The target is a tetratrico peptide repeat group 5 domain-containing protein from a marine sediment metagenome.

Target sequence: MPNLTEQKRKANELRKAGNCKEALLLYRNLWKETGDKFDGAGFLHCLRKLELFDEAIVLADELIVKYPNFQNAFFVLIDSNYS

Starting nanobody, numbered sequentially: QVQLQESGGGLVQAGSSLRLACAATGSTSGIMRMGWYRQAPGKQRGMVAIIHFFGTTIYADSVKGRFTISRDNAKNTVYLQMNSLKPEDTATYYCHARVLSRVGGIVVLEDYWGQGTQVTVSS

In silico complex, binder last:
């Protein structure tokens, strides 16, 4: 199993290259294992780009509880409540 | 609707352990998170532990290292393992669930609470 530092680097590179499908698989594991807000932000970005909106709402709620000042998660909740 | 049934509270001496359980029934497919909150007399209800749909957990600082939240998805049940109990842990413990549902295409986030179970820790 690749170490978490390597997974984070690869996930970030895939996301920046627009390959959110592959990045999502890494971010899902990273979020579970680390709970780090930047791993959560990457996870949320990929869910939104792939139009996985219910999962995005669930993750955004989790991010707000863990990181109350995390503004990207707040915006996802607002958008999804009107879809 | 979701119904939450708590169990496992009681009276124990300091240093003892207890395990709380909360079973969710009804329309459980949309549960986003479940957790435990507690309220002592004269205090505000406060978060103890939360377990999220994606598997991460959050703990209040006062319980980190002593309490562990876990989940059995097949039974829609969460557990709170409470070790090294202290008199300040004395409170009514409430199970909570936040549920995502859709009503007429509109996302609705709803909160459900159990009736509470008493935990009393004597010195």
């Amino acid at each position: 199993m690749p170490n978490l530092t390597e997974q984070k680097r690869k996930a970030n590179e895939l996301r920046k290259a627009g390959n959110c499908k592959e990045a999502l698989l890494l971010y899902r594991n990273l979020w579970k294992e680390t709970g780090d807000k930047f791993d959560g932000a990457g996870f949320l970005h990929c869910l939104r780009k792939l139009e996985l909106f219910d999962e995005a709402i669930v993750l955004a709620d989790e991010l707000i509880v863990k990181y109350p000042n995390f503004q990207n998660a707040f915006f996802v909740l607002i958008d999804s409540n009107y879809s | 609707q979701v119904q939450l049934q708590e169990s496992g509270g009681g009276l124990v001496q300091a240093g003892s352990s207890l395990r709380l359980a909360c079973a969710a029934t009804g329309s459980t497919s949309g549960i986003m998170r479940m957790g435990w909150y507690r309220q002592a007399p004269g205090k505000q209800r406060g978060m103890v532990a939360i377990i999220h749909f994606f598997g991460t957990t959050i703990y209040a600082d006062s319980v980190k290292g002593r309490f562990t939240i876990s989940r059995d998805n097949a039974k829609n049940t969460v557990y709170l393992q409470m070790n090294s109990l202290k008199p300040e842990d004395t409170a009514t413990y409430y199970c909570h669930a936040r549920v995502l549902s859709r009503v007429g295409g509109i996302v609705v986030l709803e909160d459900y609470w159990g009736q509470g179970t008493q935990v009393t820790v004597s010195s």

All structures and binding outcomes here are computed predictions, with no experimental measurements behind them.

The first round changes nanobody isoleucine 58 to leucine. Relative to the starting design, this substitution is predicted to favor complex formation. The starting nanobody cannot be placed reliably on the target, whereas the variant can, with Leu58 in CDR2 grazing target Val65. So slight a contact does not explain the gain. The variant becomes the template, the best design so far, on which further substitutions are made.

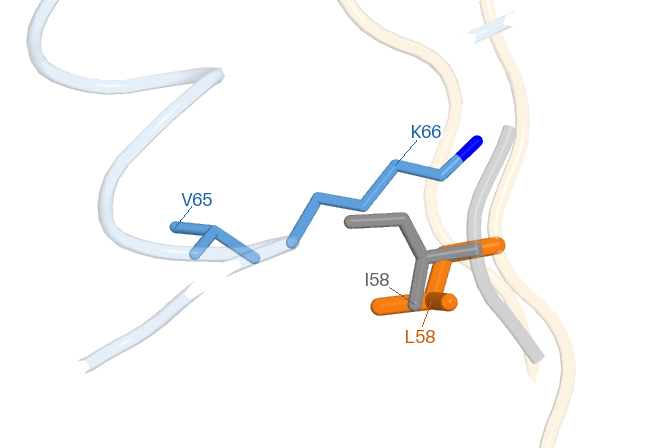
Isoleucine 58 to leucine beside target Val65 and Lys66, with the old side chain gray, the new one orange and target residues blue. Each close-up shows one of several predicted models, with close polar atoms joined by dashes; the text follows the consensus of the predictions, so the two can differ.

Round two changes phenylalanine 54 to asparagine, leucine 58 to methionine, leucine 100 to isoleucine and leucine 109 to valine. Predicted affinity stands below that of the template, which is kept. No reliable binding mode remains. Nanobody Phe54 had packed against target Phe43, Glu55, Val58 and Leu59, a largely nonpolar patch that a small amide probably covers poorly, though the other substitutions may contribute.

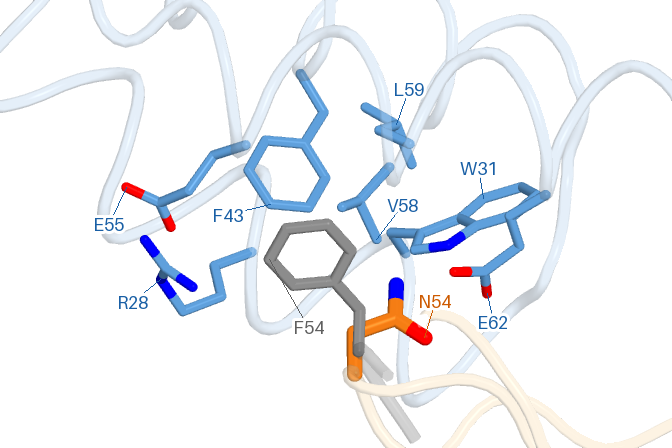
Phenylalanine 54 to asparagine, overlaid on the template's pose, near target Phe43, Glu55, Val58 and Leu59.

Round three changes isoleucine 50 to serine, phenylalanine 53 to tyrosine, glycine 105 to valine and valine 107 to glutamate. In their presence, modelled binding appears greatly diminished. In the template, Phe53 rests on target Val58, and Val107 on target Ile57 and Asn81; the variant has no dependable placement. A charge beside nonpolar target Ile57 is one plausible cost.

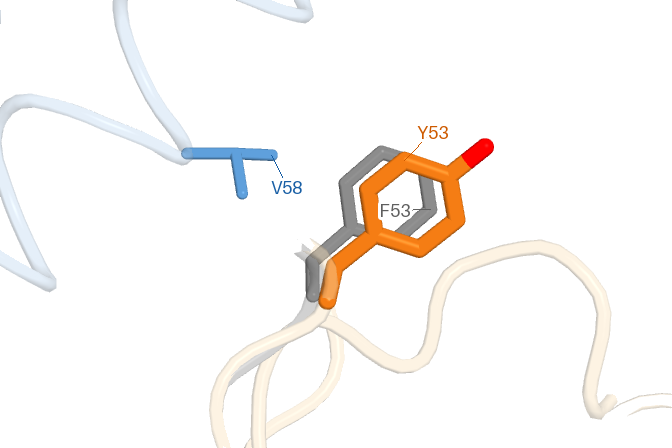
Phenylalanine 53 to tyrosine, overlaid on the template's pose, beside target Val58.

Round four changes threonine 28 to isoleucine, phenylalanine 53 to histidine, valine 107 to threonine and leucine 109 to valine. The set is unfavorable for predicted binding, and the pose is again uncertain. Nanobody positions 53 and 107 both become more polar, which may suit target Val58 and Ile57 less well.

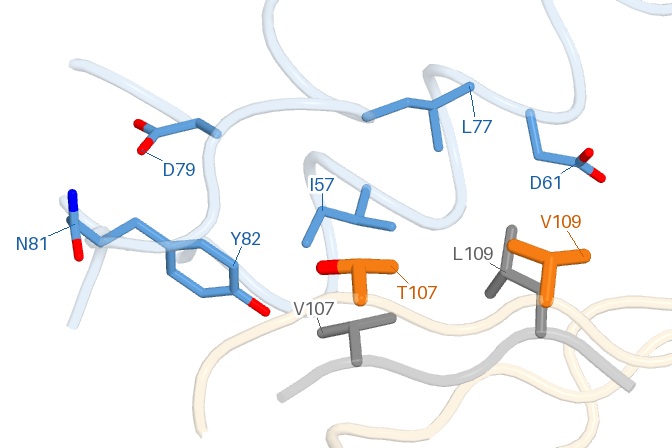
Valine 107 to threonine and leucine 109 to valine near target Ile57 and Asn81.

Round five changes histidine 52 to phenylalanine. This variant is predicted to bind far better and becomes the template. Nanobody His52 lay against target Glu62 and Val65; Phe52 keeps both and reaches target Lys66. Nearby, nanobody Phe54 gains packing on target Trp31, and nanobody Thr57 gains a backbone hydrogen bond to target Lys66. The nonpolar ring probably fits better against valine and the carbon stems of the charged residues, settling the whole CDR2 loop.

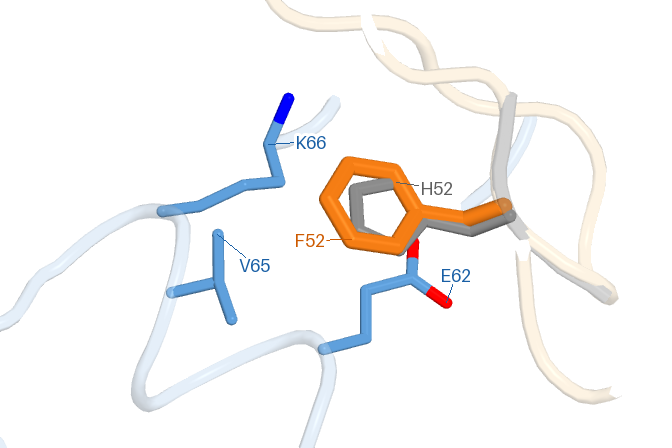
Histidine 52 to phenylalanine beside target Glu62, Val65 and Lys66.

Round six changes leucine 58 to threonine. Relative to the template, this seems to strongly disfavor complex formation in the model. The residue's light contact moves from target Val65 to Lys66. Nanobody Met32 gains target Ile57, but nanobody Phe54 and Thr56 leave target Trp31, and Thr57 loses its backbone hydrogen bond. A peripheral residue can apparently influence how its neighbors sit.

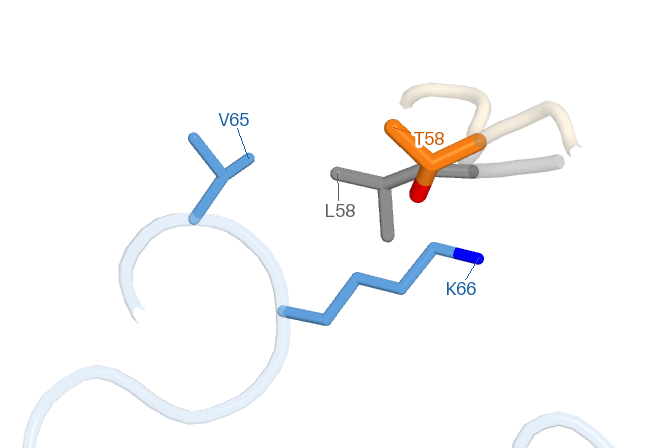
Leucine 58 to threonine beside target Val65 and Lys66.

Round seven changes glycine 30 to asparagine, methionine 32 to alanine, valine 99 to threonine and arginine 102 to leucine. Computed affinity stands far below the template's. Nanobody position 102 trades a salt bridge with target Asp54 for packing on target Phe53, while position 32 keeps target Val58 but loses Asp61. The pose shifts, and CDR2 gains backbone hydrogen bonds to target Glu62 while giving up contacts with target Trp31 and Lys66. The new bonds apparently fail to repay those losses.

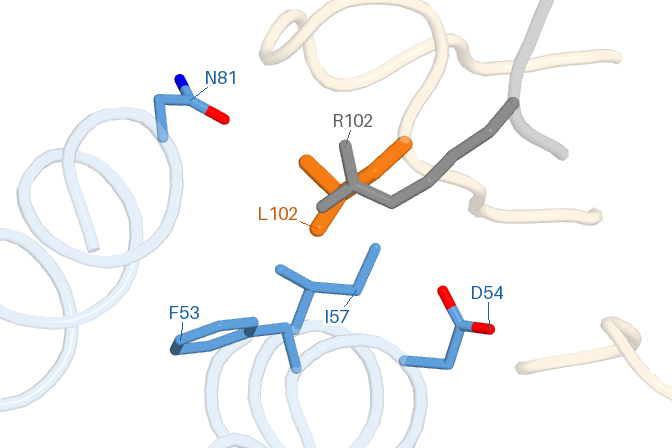
Arginine 102 to leucine, with the template overlaid on the new pose, near target Phe53 and Asp54.

Round eight changes arginine 33 to tyrosine, phenylalanine 52 to tyrosine, phenylalanine 53 to tryptophan and threonine 56 to tyrosine. With these present, predicted binding is sharply diminished, and no convincing complex emerges. Tyrosine cannot reproduce the salt bridge from nanobody Arg33 to target Asp61, and the bulkier CDR2 side chains may crowd the target's helices.

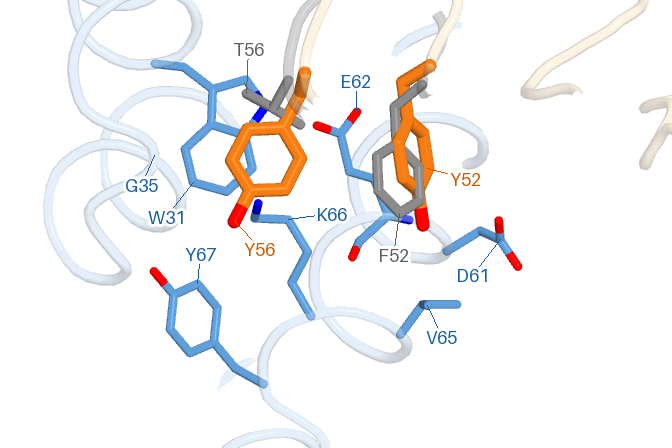
Phenylalanine 52 and threonine 56 each to tyrosine, overlaid on the template's pose, near target Trp31, Glu62 and Val65.

Round nine changes methionine 32 to leucine, phenylalanine 53 to tryptophan, threonine 56 to serine and valine 107 to isoleucine. The combination is highly unfavorable for modelled binding. Nanobody positions 32, 53 and 107 retain their partners. Ser56 hydrogen bonds to target Glu62 and Lys66 but lacks threonine's packing on target Trp31 and Lys32. Nanobody Phe54 also leaves Trp31 and Thr57 loses its backbone bond, suggesting a less well seated loop.

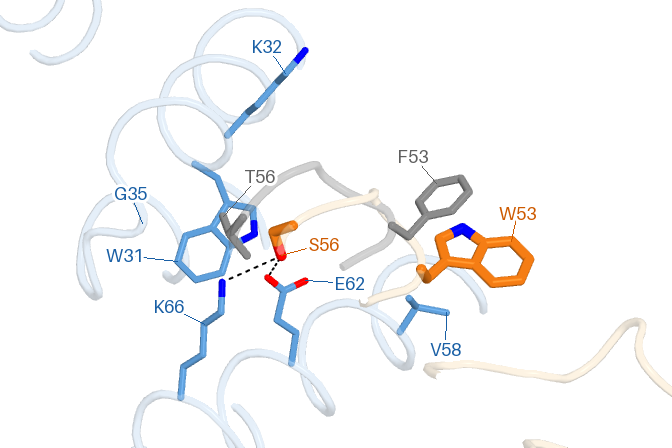
Threonine 56 to serine and phenylalanine 53 to tryptophan near target Trp31, Val58, Glu62 and Lys66.

Round ten changes threonine 56 to asparagine, threonine 57 to glutamate, leucine 58 to threonine and glycine 104 to asparagine. The variant is predicted to bind better, and all four substitutions enter the template. Nanobody Thr56 had packed on target Trp31 and Lys32 and hydrogen bonded to Glu62. Asn56 instead hydrogen bonds to the backbone of Trp31 and Lys32, and to target Lys66. Nanobody Glu57 preserves the backbone bond to Lys66, Thr58 only brushes the target, and Asn104 makes no lasting contact.

An amide can both donate and accept hydrogen bonds, so Asn56 bridging two target helices is a plausible, though unisolated, source of the gain. Thr58 was harmful alone, so its cost is either outweighed or altered by its new neighbors.

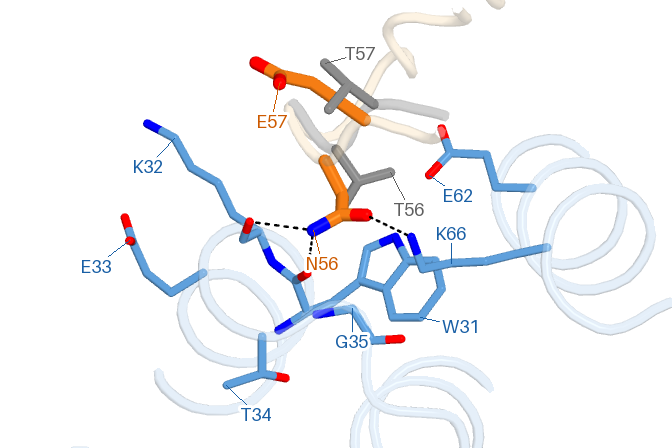
Threonine 56 to asparagine and threonine 57 to glutamate near target Trp31, Lys32 and Lys66.

Round eleven changes leucine 100 to methionine. Relative to the template, this is predicted to leave complex formation essentially unaffected. Methionine keeps leucine's packing on target Ile57 and also reaches target Asp54, but the added contact brings no evident benefit. The template retains Leu100.

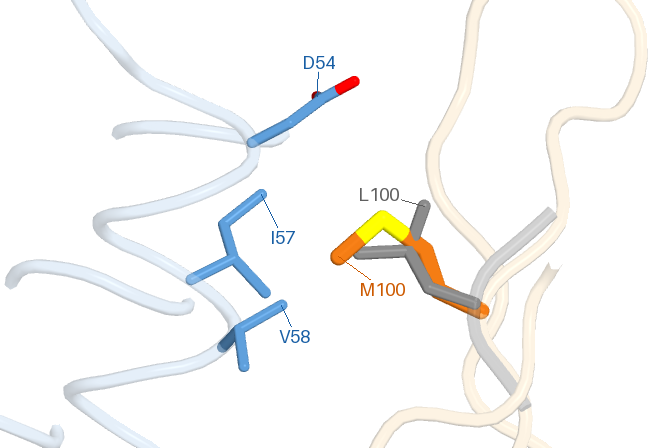
Leucine 100 to methionine beside target Asp54, Ile57 and Val58.

Round twelve changes valine 108 to isoleucine. Expected affinity stands about level with that of the template. Neither side chain at this CDR3 position engages the target steadily, which probably explains the indifference, and Val108 stays.

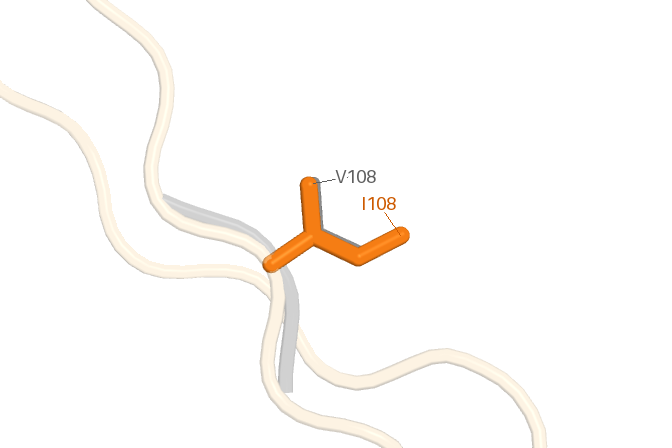
Valine 108 to isoleucine, with no target residue close enough to draw.

Round thirteen changes arginine 33 to serine, phenylalanine 52 to arginine, phenylalanine 54 to isoleucine and glycine 55 to alanine. In their presence, computed binding appears much diminished, with no trustworthy pose. The salt bridge to target Asp61 goes, together with the rings covering target Val65 and the patch around target Trp31 and Phe43. Any of these losses could matter.

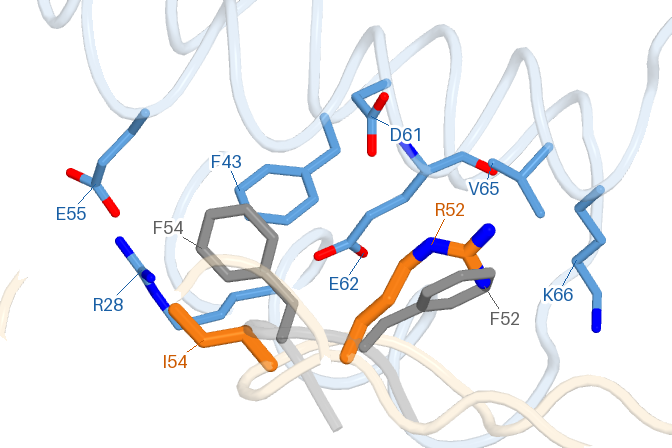
Phenylalanine 54 to isoleucine and phenylalanine 52 to arginine, overlaid on the template's pose, near target Phe43, Glu62 and Val65.

Round fourteen changes arginine 33 to asparagine, phenylalanine 52 to aspartate, phenylalanine 54 to isoleucine and leucine 109 to serine. The set is very unfavorable for predicted binding, and the nanobody cannot be placed securely. The same salt bridge and rings are removed, and nanobody Asp52 may also be repelled by target Glu62.

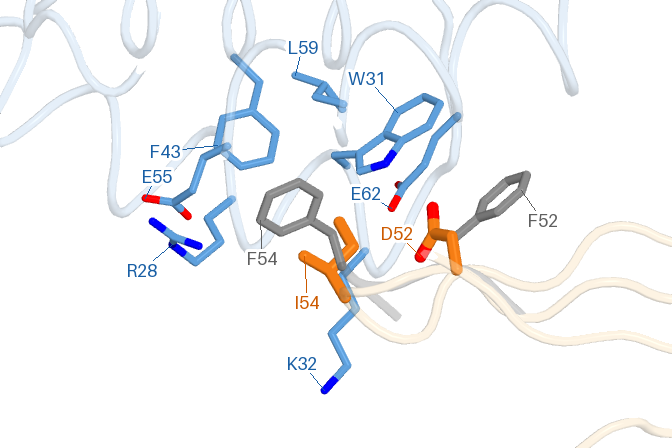
Phenylalanine 54 to isoleucine and phenylalanine 52 to aspartate, overlaid on the template's pose, near target Trp31, Phe43 and Glu62.

Round fifteen changes arginine 33 to tyrosine, phenylalanine 52 to histidine, phenylalanine 54 to valine and threonine 58 to tyrosine. The variant is expected to bind far worse, and its orientation is unresolved. Histidine reverses the helpful substitution of round five, target Asp61 loses a charged partner, and valine is probably too short to span the surface under nanobody Phe54.

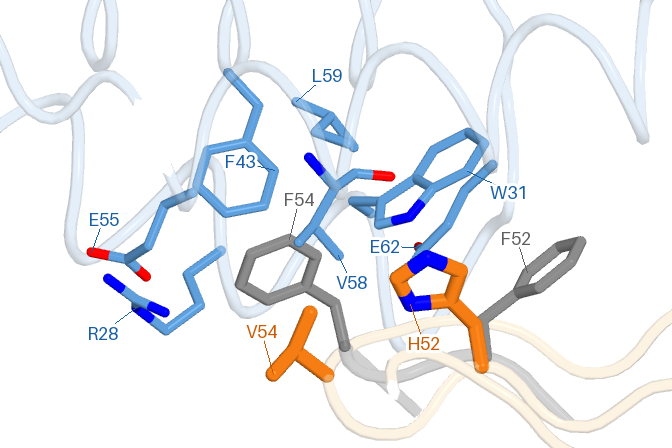
Phenylalanine 54 to valine and phenylalanine 52 to histidine, overlaid on the template's pose, near target Trp31, Phe43 and Leu59.

Round sixteen changes phenylalanine 53 to asparagine, phenylalanine 54 to tyrosine, glycine 55 to proline and leucine 100 to lysine. Relative to the template, these are predicted to strongly disfavor complex formation. Nanobody Asn53 loses steady contact, Tyr54 retains only target Trp31 and Glu62, and Lys100 moves from target Ile57 to Val58. Hydrogen bonds from nanobody Asn56 to target Trp31 and from Glu57 to target Lys66 also disappear. The added hydroxyl may fit the nonpolar patch poorly, and proline may distort the loop.

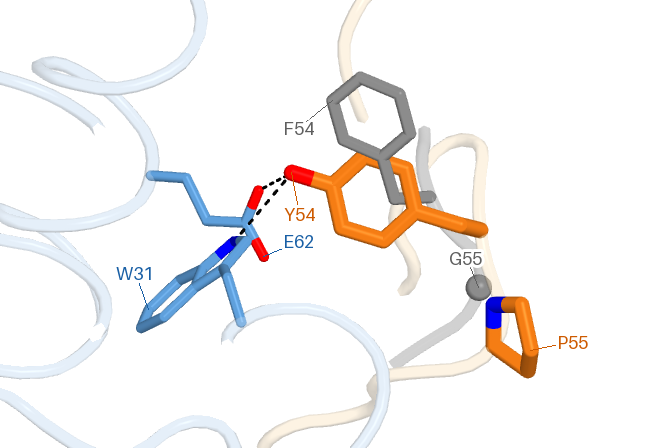
Phenylalanine 54 to tyrosine and glycine 55 to proline, with the template overlaid on the new pose, near target Trp31 and Glu62.

The best design is the template from round ten, carrying Phe52, Asn56, Glu57, Thr58 and Asn104. It has a confidently modelled interface and is predicted to bind far better than the starting nanobody.

Final sequence: QVQLQESGGGLVQAGSSLRLACAATGSTSGIMRMGWYRQAPGKQRGMVAIIFFFGNETYADSVKGRFTISRDNAKNTVYLQMNSLKPEDTATYYCHARVLSRVNGIVVLEDYWGQGTQVTVSS

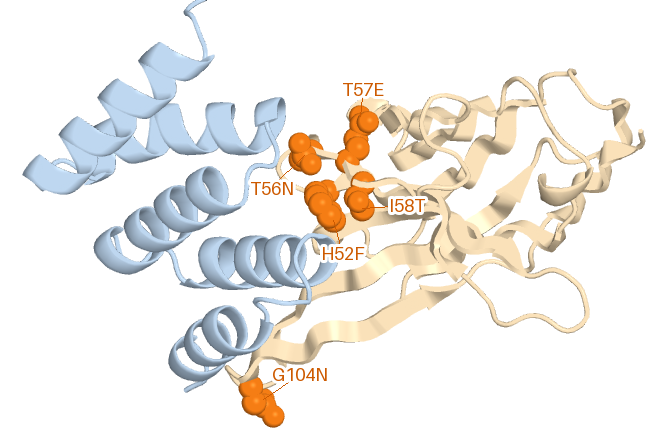
The final complex, with the target pale blue, the nanobody pale orange and side chains that differ from the start as orange spheres.

Against this target, the predictions favor an aromatic CDR2: Phe52 on target Glu62, Val65 and Lys66, Phe53 on target Val58, and Phe54 across the patch including target Trp31, Phe43 and Leu59. Only Phe52 among these is supported by a single substitution. Beside the rings, the favored nanobody offers an amide at position 56 and backbone hydrogen bonds to target Glu62 and Lys66. Its Arg33 and Arg98 pair with target Asp61, and its Arg102 with target Asp54. Nonpolar side chains complete the interface, with nanobody Met32 on target Val58, and Val107 and either leucine or methionine at position 100 on target Ile57.

The predictions disfavor combinations that shrink, enlarge or add polarity to the three rings, remove the salt-bridging arginines, or put charges beside target Ile57. They also counsel care at nanobody position 58, where a residue that scarcely meets the target can still change how the loop sits.